# Mutating an antibody Fv against a CENP-V/GFA domain protein

The target is a CENP-V/GFA domain-containing protein from Gammaproteobacteria.

Target sequence: MYQGSCLCGDVQYKVDENITQIECCHCLTCRKAHASAFAMGVTIAKSSFSLIGGAESLKEFESSPGKFRVFCKNCGSHLYAYRVTEPSLIRLRPACLDTDLSSFAVKHIHCENRIVL

Starting Fv, numbered sequentially along each chain: VH: DVQLQESGPSLVKPSQTLSLTCSVTGDSISDGKWSWIRKFPGNRLEYMGYVFNIGKTFYNPSLKSRISITRDTSKNQYYLDLNSVTTEDTATYYCANYNLDYWGQGTLVTVSA VL: DIVLTQSPATLSVTPGNSVSLSCRASQSVKRFLHWYQQKSHESPRLLIKYASELMSGIPSRFSGSGSGTDFTLSINSVETEDFGMYFCQQDFGLIYTFGGGTKLEIK

Structure prediction before any mutation:
């Protein structure tokens, strides 16, 4: 069981799925979309995601055909992404969870474009 | 080892504003959500609201015309103001973190003429 | 608002016997249901989070079960320190709500 929110608190959600692994994507699109060394993601069932408040504050950006990155329009926090071809799934951005992330296994992907720090 | 401590008057007259302070040690109130809860005589608990990052607030709609929750991050304190009180506002008031796993010891506030 | 109805209102038990406390939600809260104990002159103490996750330092005689709308707190072999008030609380909705409580008292 998890809950999360954007920085300003307008968007709030609950997750009813057991998360065991998160992915850190180092691709250039993720780096630019998140202004960060990588984007964190975990694929979950859409039915496990409950948007509790702040639907009016969500905005989408189509970063490639059929892929949408969803963020809070008021504070910029990224909440999830989805593909129209996979309507039963979302890619949650776990950095906004209230849960300590140290309990999750971490997998790094698309490291060919990683920033060396 | 987060600790919360309520302070303020124990007696308030009807129509006045009830004002309480929560002092927090062991964590910074700059991050997270910081709550007020009250317990009425007869053991009914009511979640009143919270203050969040950048000073954003959430209030229980039953109270939202009367309630204000504010903070002073330099003092690591947050505050409850409840306007226009009546005897129905007599309760033990608690401060707590958002997950409600750390609570203050509570302060009884009696509203009477 | 999501209403939480606790039953029974009062439960009298002889120490050593086991009890179950009920909490029912007016709509599904999935597993976002928590149990608190409050003894006289104390603050509420979180016992169980997310229906069944026992908090650190809470005796193993306490357990929770349920999901959706029906939840149970069980105390196996009640001890004298267990007497007091028990509340359920949900944080699935924007407005957090508490049940009316169950008083556990010595028979």
């Amino acid at each position: 069981m998890y809950q999360g929110s954007c920085l300003c608190g307008d968007v709030q959600y609950k997750v009813d799925e057991n998360i065991t692994q998160i992915e850190c994507c180092h691709c250039l699109t993720c780096r630019k979309a998140h202004a960060s060394a990588f984007a964190m993601g975990v694929t979950i069932a859409k039915s496990s995601f409950s948007l509790i408040g702040g639907a009016e504050s969500l905005k989408e950006f189509e970063s490639s055909p059929g892929k949408f990155r969803v963020f809070c329009k008021n504070c910029g926090s990224h909440l999830y992404a989805y593909r129209v071809t996979e309507p039963s799934l979302i890619r949650l951005r776990p950095a906004c969870l209230d849960t300590d992330l140290s309990s999750f296994a971490v997998k790094h992907i698309h490291c060919e474009n990683r920033i060396v720090l | 080892d987060v600790q919360l401590q309520e302070s303020g008057p124990s007696l308030v007259k009807p129509s006045q504003t009830l004002s309480l302070t929560c002092s927090v040690t062991g964590d910074s109130i700059s991050d997270g959500k910081w709550s007020w809860i009250r317990k009425f005589p007869g053991n009914r608990l009511e979640y009143m609201g919270y203050v969040f990052n950048i000073g954003k607030t959430f209030y229980n709609p039953s109270l939202k015309s009367r309630i204000s929750i504010t903070r002073d991050t330099s003092k690591n304190q947050y505050y409850l103001d409840l306007n226009s009180v009546t005897t129905e506002d007599t309760a033990t008031y608690y401060c707590a973190n958002y997950n409600l796993d750390y609570w203050g010891q509570g302060t009884l506030v009696t509203v009477s003429a | 608002d999501i209403v939480l109805t606790q039953s029974p209102a009062t439960l009298s038990v002889t120490p050593g016997n086991s009890v179950s406390l009920s909490c029912r939600a007016s709509q599904s809260v999935k597993r976002f249901l928590h149990w608190y104990q409050q003894k006289s002159h104390e603050s509420p103490r979180l016992l169980i989070k997310y229906a069944s996750e026992l908090m650190s330092g809470i005796p193993s005689r306490f357990s929770g079960s349920g999901s959706g709308t029906d939840f149970t707190l069980s105390i196996n072999s009640v001890e004298t320190e267990d007497f007091g008030m028990y509340f359920c609380q949900q944080d699935f909705g924007l407005i957090y709500t508490f049940g009316g409580g169950t008083k556990l008292e010595i028979k």

All the structures and effects described here are computed predictions, and none has been checked in an experiment.

## 1. VH F58Y

VH F58, in CDR-H2, has no consistent contact with the target. What does adding a hydroxyl with F58Y do?

Prediction: The mutation is expected to help, and this mutant becomes the template, the design on which further mutations are made. VH Y58 only grazes target G9, D10 and Q12, but its neighbours shift. VH N53 gains hydrogen bonds to the backbone of target C6 and L7, and VH K56 forms a salt bridge with target D10, while VH F52 and K56 leave target C8. The benefit may come from this resettling of the loop.

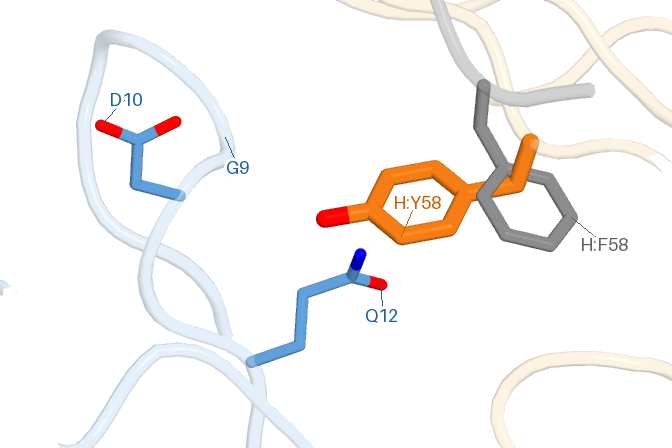
VH F58Y beside target G9, D10 and Q12, with the old side chain in gray, the new one in orange and target residues in blue. The close-ups each come from a single predicted structure, whose polar contacts are dashed; a bond that most other predictions lack is treated as absent in the text.

## 2. VH K33R

In CDR-H1, VH K33 hydrogen-bonds to target Q12 and sits near another positive charge, target K14. How does arginine fare here?

Prediction: Predicted affinity is essentially unchanged, so the template keeps lysine. VH R33 holds the bond to target Q12 and adds a salt bridge with target D98. That brings no clear gain, perhaps because pairing the charges barely repays the cost of shedding their water.

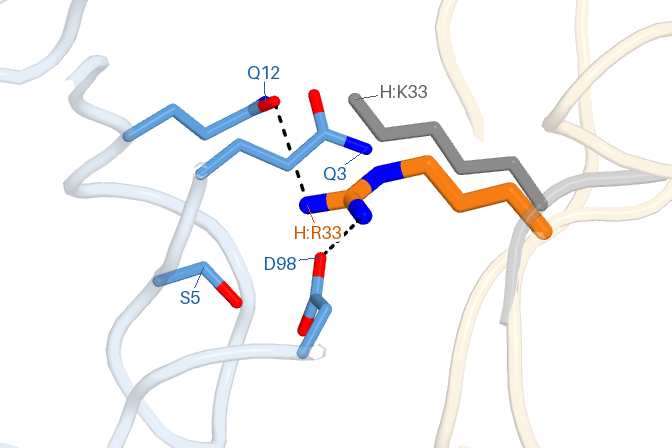
VH K33R with target Q3, S5, Q12 and D98.

## 3. VH Y98N

VH Y98, in CDR-H3, lies against target Q3 and D98 and hydrogen-bonds to that glutamine. What happens when the smaller asparagine replaces it?

Prediction: Predicted binding is stronger, and Y98N joins the template. VH N98 hardly reaches target Q3, but VH K33 now hydrogen-bonds to that residue, and VH N53 to target S5. Removing the ring may let the surrounding loops fit more comfortably.

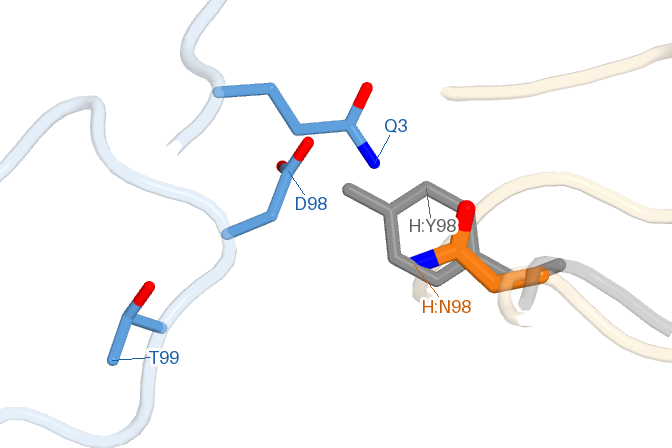
VH Y98N with target Q3, D98 and T99.

## 4. VH F52M, VH I54L and VL G93S

In CDR-H2, VH F52 rests on target G9 and Q12, and VH I54 on target L7 and C8. VL G93, in CDR-L3, just brushes target I52. What do methionine, leucine and serine do in their respective places?

Prediction: Together they give higher predicted affinity, and all three enter the template. Each keeps its predecessor's partners. Elsewhere, VL D91 gains a salt bridge with target K14 and VL F32 reaches target D16, while hydrogen bonds vanish from VH K33 to target Q3 and from VH N53 to target S5 and C6. A subtle change of fit may be responsible, but no single mutation can be credited.

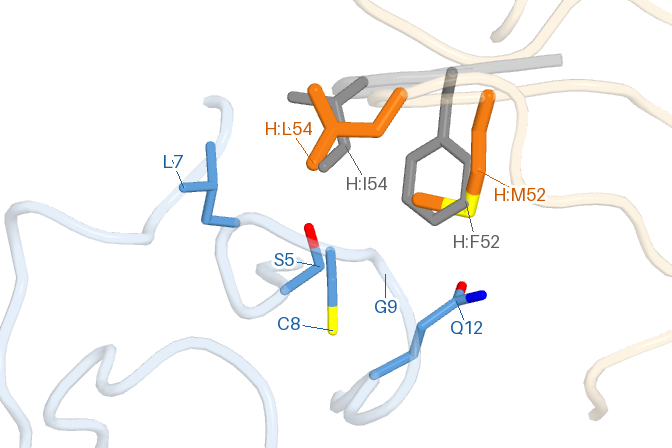
VH F52M and I54L with target S5, L7, C8, G9 and Q12.

## 5. VH K56F, VL K30R and VL L94T

VH K56 touches target G9 and pairs with D10. VL K30, in CDR-L1, forms a salt bridge with target D16 and hydrogen-bonds to target S50 and the S47 backbone. VL L94, in CDR-L3, nestles against target Q12, I52 and G53. What follows from changing them to phenylalanine, arginine and threonine?

Prediction: Predicted binding is far weaker, and the template stands. The mutant cannot be placed reliably on the target, so its contacts are unknown. Losing the charge at VH 56 or the nonpolar bulk at VL 94 could contribute.

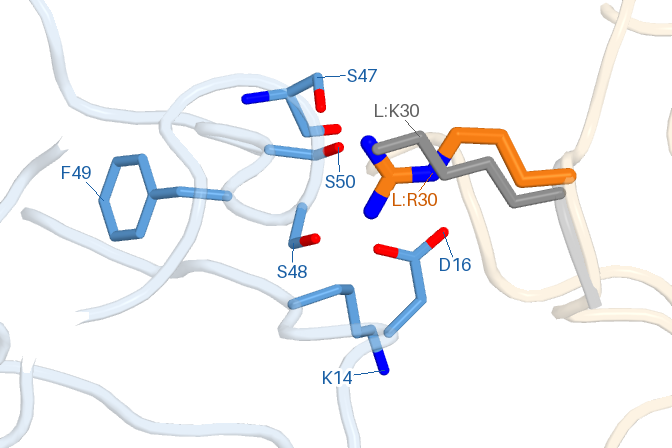
VL K30R, overlaid on the template's pose, with target K14, D16, S47 and S50.

## 6. VH N53S, VL F32I and VL L94I

VH N53 skims target S5 through C8. VL F32, in CDR-L1, covers target M1, K14 and D16, and VL L94 meets target Q12, I52 and G53. How do a serine and two isoleucines compare?

Prediction: This set is expected to hurt badly and is dropped. VL I32 loses target D16, as does the packing of VL K30, yet VL R31 gains a salt bridge there. VH S53 hydrogen-bonds to the target L7 backbone, and VL I94 keeps leucine's partners. These mixed changes do not explain so large a loss.

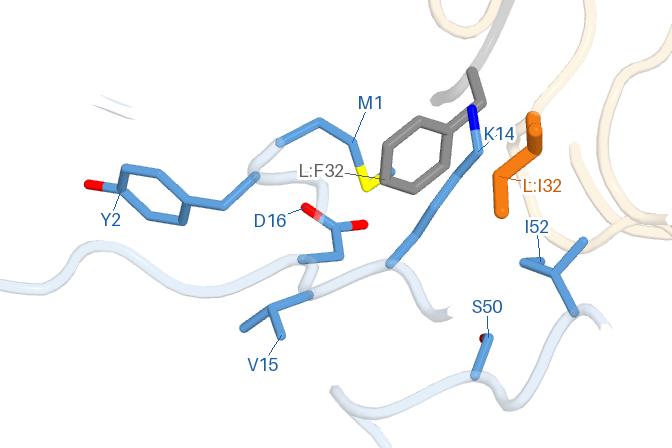
VL F32I with target M1, Y2, K14, V15 and D16.

## 7. VL F32N, VL Y50I and VL L94M

VL F32 and the CDR-L2 residue VL Y50 share target M1, with the phenylalanine also reaching target K14 and D16. VL L94 sits by target Q12, I52 and G53. What if they become asparagine, isoleucine and methionine?

Prediction: Predicted affinity is much lower, so none is kept. No trustworthy structure of the complex emerges. Removing both rings around target M1 is a plausible cause, though the three mutations cannot be separated here.

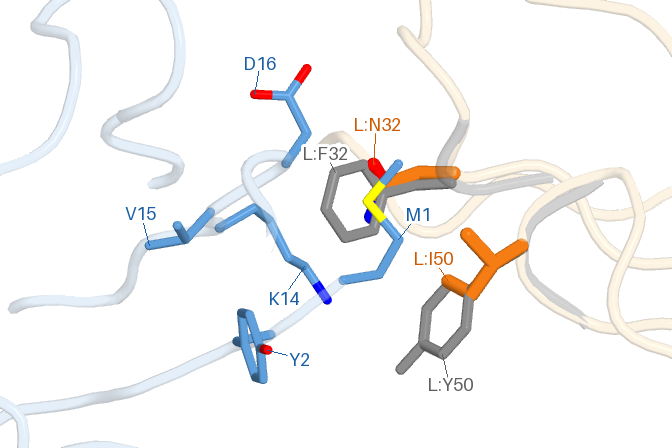
VL F32N and Y50I, overlaid on the template's pose, with target M1, Y2, K14, V15 and D16.

## 8. VL F92L

The ring of VL F92, in CDR-L3, lies across target K14, S50 and I52. What is the effect of leucine, also nonpolar but smaller?

Prediction: Leucine gives weaker predicted binding, and phenylalanine stays. VL L92 still touches target K14 and I52 but no longer reaches S50. Packing is also lost between VH K56 and target G9, and between VL K30 and target D16. Leucine probably matches this surface less well than the flat ring does.

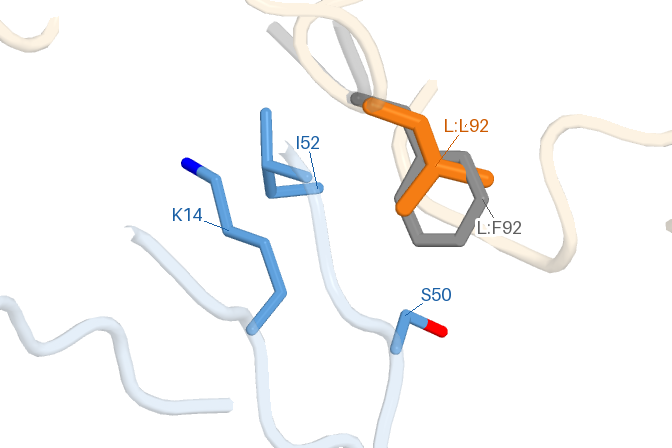
VL F92L with target K14, S50 and I52.

## 9. VL F32Y

VL F32 presses against target M1, K14 and D16. What changes when F32Y puts a hydroxyl on the ring?

Prediction: The mutation is expected to make little difference and is not adopted. VL Y32 retains target M1 and K14 but loses D16. VH N53 gains hydrogen bonds to target S5 and the C6 backbone, while VH L54 leaves target C8. The gains and losses may roughly cancel.

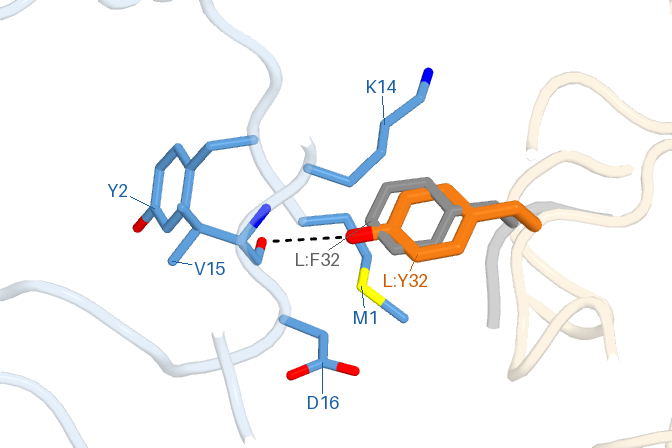
VL F32Y with target M1, Y2, K14, V15 and D16.

## 10. VL F92W

VL F92 spans target K14, S50 and I52. How does the larger ring system of tryptophan do there?

Prediction: Predicted affinity is lower, leaving the template as it is. VL W92 touches the same residues, but VL K30 loses its hydrogen bonds to target S50 and the S47 backbone. The extra bulk may disturb that neighbour. Taken with F92L, this suggests a site sized for phenylalanine.

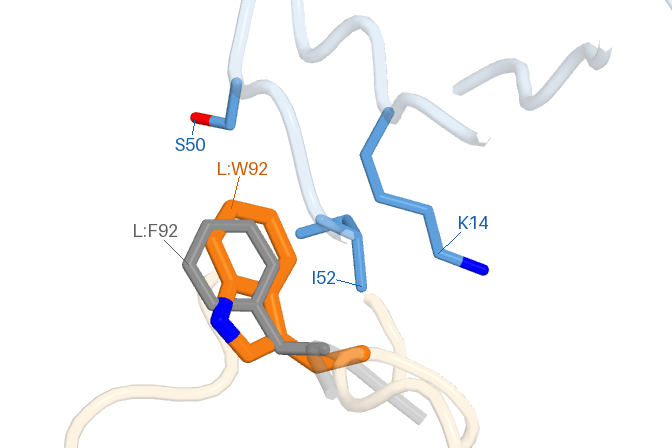
VL F92W with target K14, S50 and I52.

## 11. VL K30N

VL K30 pairs with target D16 and hydrogen-bonds to target S50 and the S47 backbone. What does the shorter, neutral asparagine do in its place?

Prediction: K30N is expected to hurt, so lysine remains. VL N30 makes only glancing contact with target D16 and S50, and the salt bridge between VL D91 and target K14 also disappears. This position seems to need both reach and positive charge.

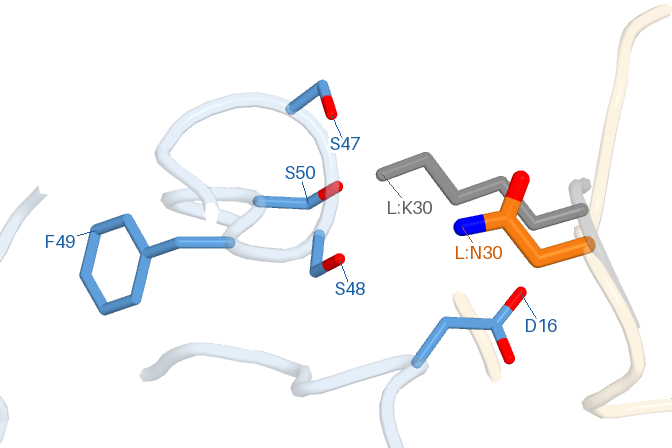
VL K30N with target D16 and S47 through S50.

## 12. VH Y50L, VL F32Y and VL L94F

VH Y50, in CDR-H2, hydrogen-bonds to target Q12. VL F32 contacts target M1, K14 and D16, and VL L94 contacts target Q12, I52 and G53. What comes of substituting leucine, tyrosine and phenylalanine?

Prediction: Predicted binding is much weaker, and the set is discarded. VL Y32 adds hydrogen bonds to the backbone of target Y2 and V15, but neither VH L50 nor VL F94 stays in touch with the target, and VH M52 leaves target Q12. Since VL F32Y alone is about neutral, the other mutations are the likelier cause, perhaps by loosening the hold on target Q12.

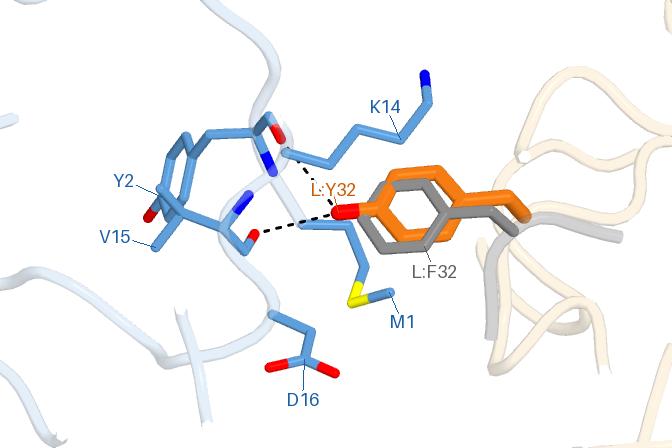
VL F32Y in the triple mutant, with target M1, Y2, K14, V15 and D16.

## 13. VH K33H, VL K30R and VL D91Y

VH K33 hydrogen-bonds to target Q12, and VL K30 engages target D16, S47 and S50. VL D91, in CDR-L3, holds target K14 through a salt bridge and a hydrogen bond from its own backbone. How do histidine, arginine and tyrosine perform at these sites?

Prediction: The mutant has far lower predicted affinity and is set aside. VL R30 preserves lysine's salt bridge and hydrogen bonds. VH H33, however, scarcely meets target Q12, and VL Y91 keeps only the backbone bond to target K14, which VL F92 also stops touching. The losses around these two target residues probably matter most.

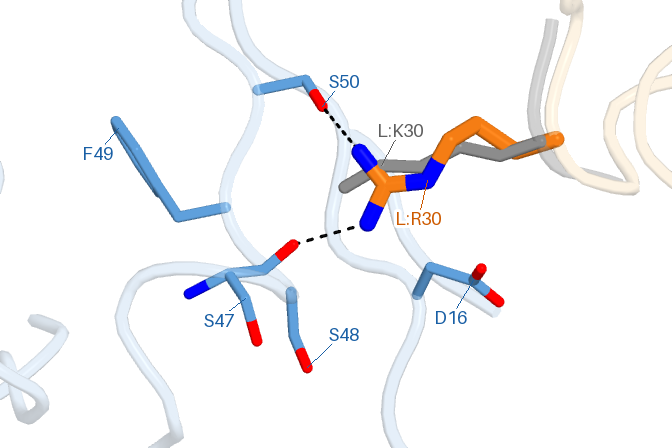
VL K30R with target D16 and S47 through S50.

## 14. VL Y50V

VL Y50 leans on target M1. What happens when valine replaces the tyrosine?

Prediction: Predicted binding is about the same, and the template retains tyrosine. VL V50 still contacts target M1, and VH N53 gains hydrogen bonds to target S5 and the C6 backbone. A small nonpolar side chain appears sufficient against the flexible methionine.

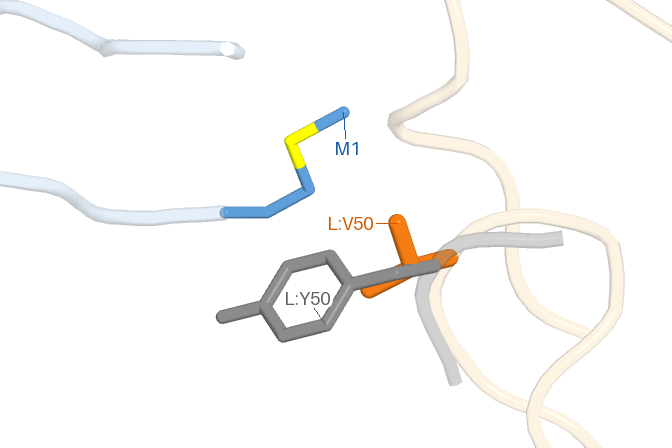
VL Y50V with target M1.

## 15. VL D91Q

VL D91 meets target K14 with both its charged side chain and its backbone. What is the effect of glutamine, polar but uncharged?

Prediction: Predicted affinity is lower, so aspartate stays. The backbone hydrogen bond survives, but the salt bridge goes, along with the contact between VL F32 and target D16. As VL D91Y also suggests, the negative charge seems to be what counts.

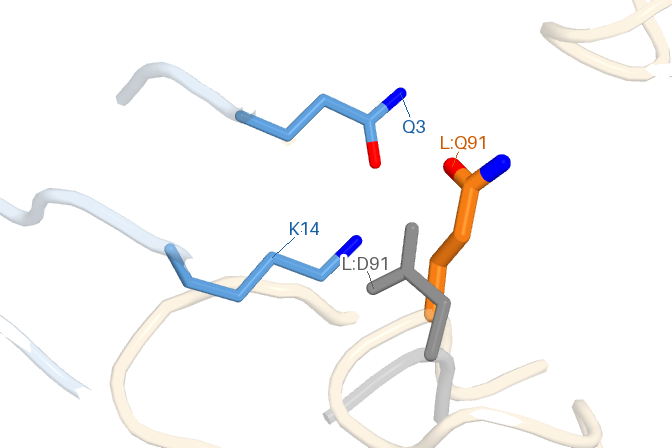
VL D91Q with target Q3 and K14.

## 16. VH Y50F

VH Y50 makes a hydrogen bond to target Q12. What does removing just its hydroxyl with Y50F do?

Prediction: The change is expected to hurt and is not carried forward. VH F50 has no lasting target contact, VH M52 leaves target Q12, and VL K30 loses its salt bridge with target D16. Leucine at VH 50 also loses contact, so the hydroxyl likely helps seat the Fv.

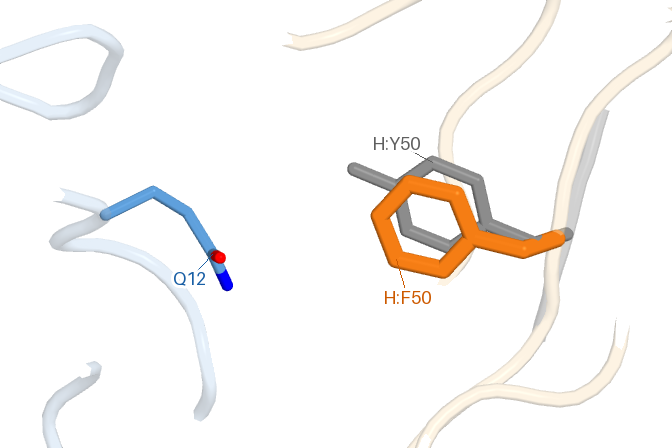
VH Y50F with target Q12.

## 17. VH M52R

VH M52 lies along target G9 and Q12. How does a long, positively charged arginine fare there?

Prediction: With arginine, predicted binding is far weaker, and methionine is kept. VH R52 stays on target G9 and hydrogen-bonds to S5, but leaves Q12. Target G9 also loses its packing with VH K56 and a backbone hydrogen bond that VH Y58 makes in the template. A charged group probably disrupts a spot that accepts nonpolar methionine or phenylalanine.

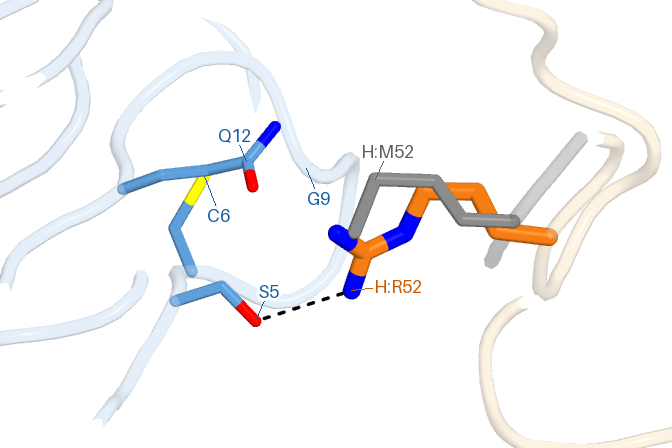
VH M52R with target S5, C6, G9 and Q12.

## 18. VH K56E

VH K56 rests against target G9 and forms a salt bridge with target D10. What happens when K56E reverses its charge?

Prediction: Glutamate is expected to hurt severely, and the template is unchanged. The modelled complex is too uncertain to read contacts from. The likely reason is that attraction to target D10 turns into repulsion.

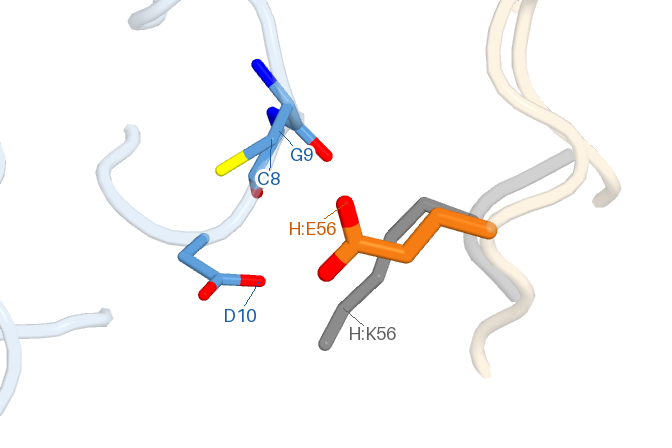
VH K56E, overlaid on the template's pose, with target C8, G9 and D10.

## The final design

The best design is mutant 4, which carries VH F52M, I54L, F58Y and Y98N plus VL G93S. Its predicted binding is far stronger than that of the starting Fv, and its interface is modelled with confidence.

Final sequence: VH: DVQLQESGPSLVKPSQTLSLTCSVTGDSISDGKWSWIRKFPGNRLEYMGYVMNLGKTYYNPSLKSRISITRDTSKNQYYLDLNSVTTEDTATYYCANNNLDYWGQGTLVTVSA VL: DIVLTQSPATLSVTPGNSVSLSCRASQSVKRFLHWYQQKSHESPRLLIKYASELMSGIPSRFSGSGSGTDFTLSINSVETEDFGMYFCQQDFSLIYTFGGGTKLEIK

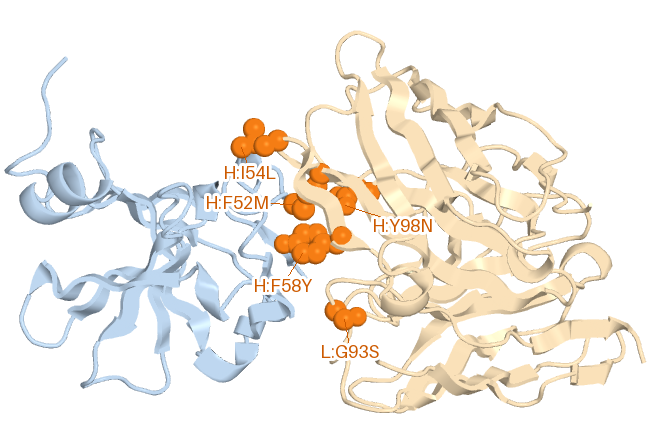
The whole final complex, with the target in pale blue, the Fv in pale orange and side chains that differ from the start as orange spheres.

## What this target wants from a binder

The predictions favor complementary charges: lysine at VH 56 for target D10, lysine at VL 30 for target D16, and aspartate at VL 91 for target K14. They also favor tyrosine at VH 50, which joins VH K33 in hydrogen-bonding to target Q12.

Around these polar anchors, they favor nonpolar side chains of the appropriate size. Phenylalanine at VL 92 suits target K14, S50 and I52, while VH M52 and L54 cover the target loop from L7 to G9. An aromatic ring at VL 32 and leucine at VL 94 look useful too, though the losses there come only from combined mutations. Tyrosine at VH 58 and the small asparagine at VH 98 are each expected to help, possibly through their neighbours.

The changes to avoid are neutralizing or reversing the paired charges, removing the VH Y50 hydroxyl, placing arginine at VH 52, and shrinking or enlarging VL F92. There is more freedom elsewhere: VH K33R, VL F32Y and VL Y50V each leave predicted affinity about where it is.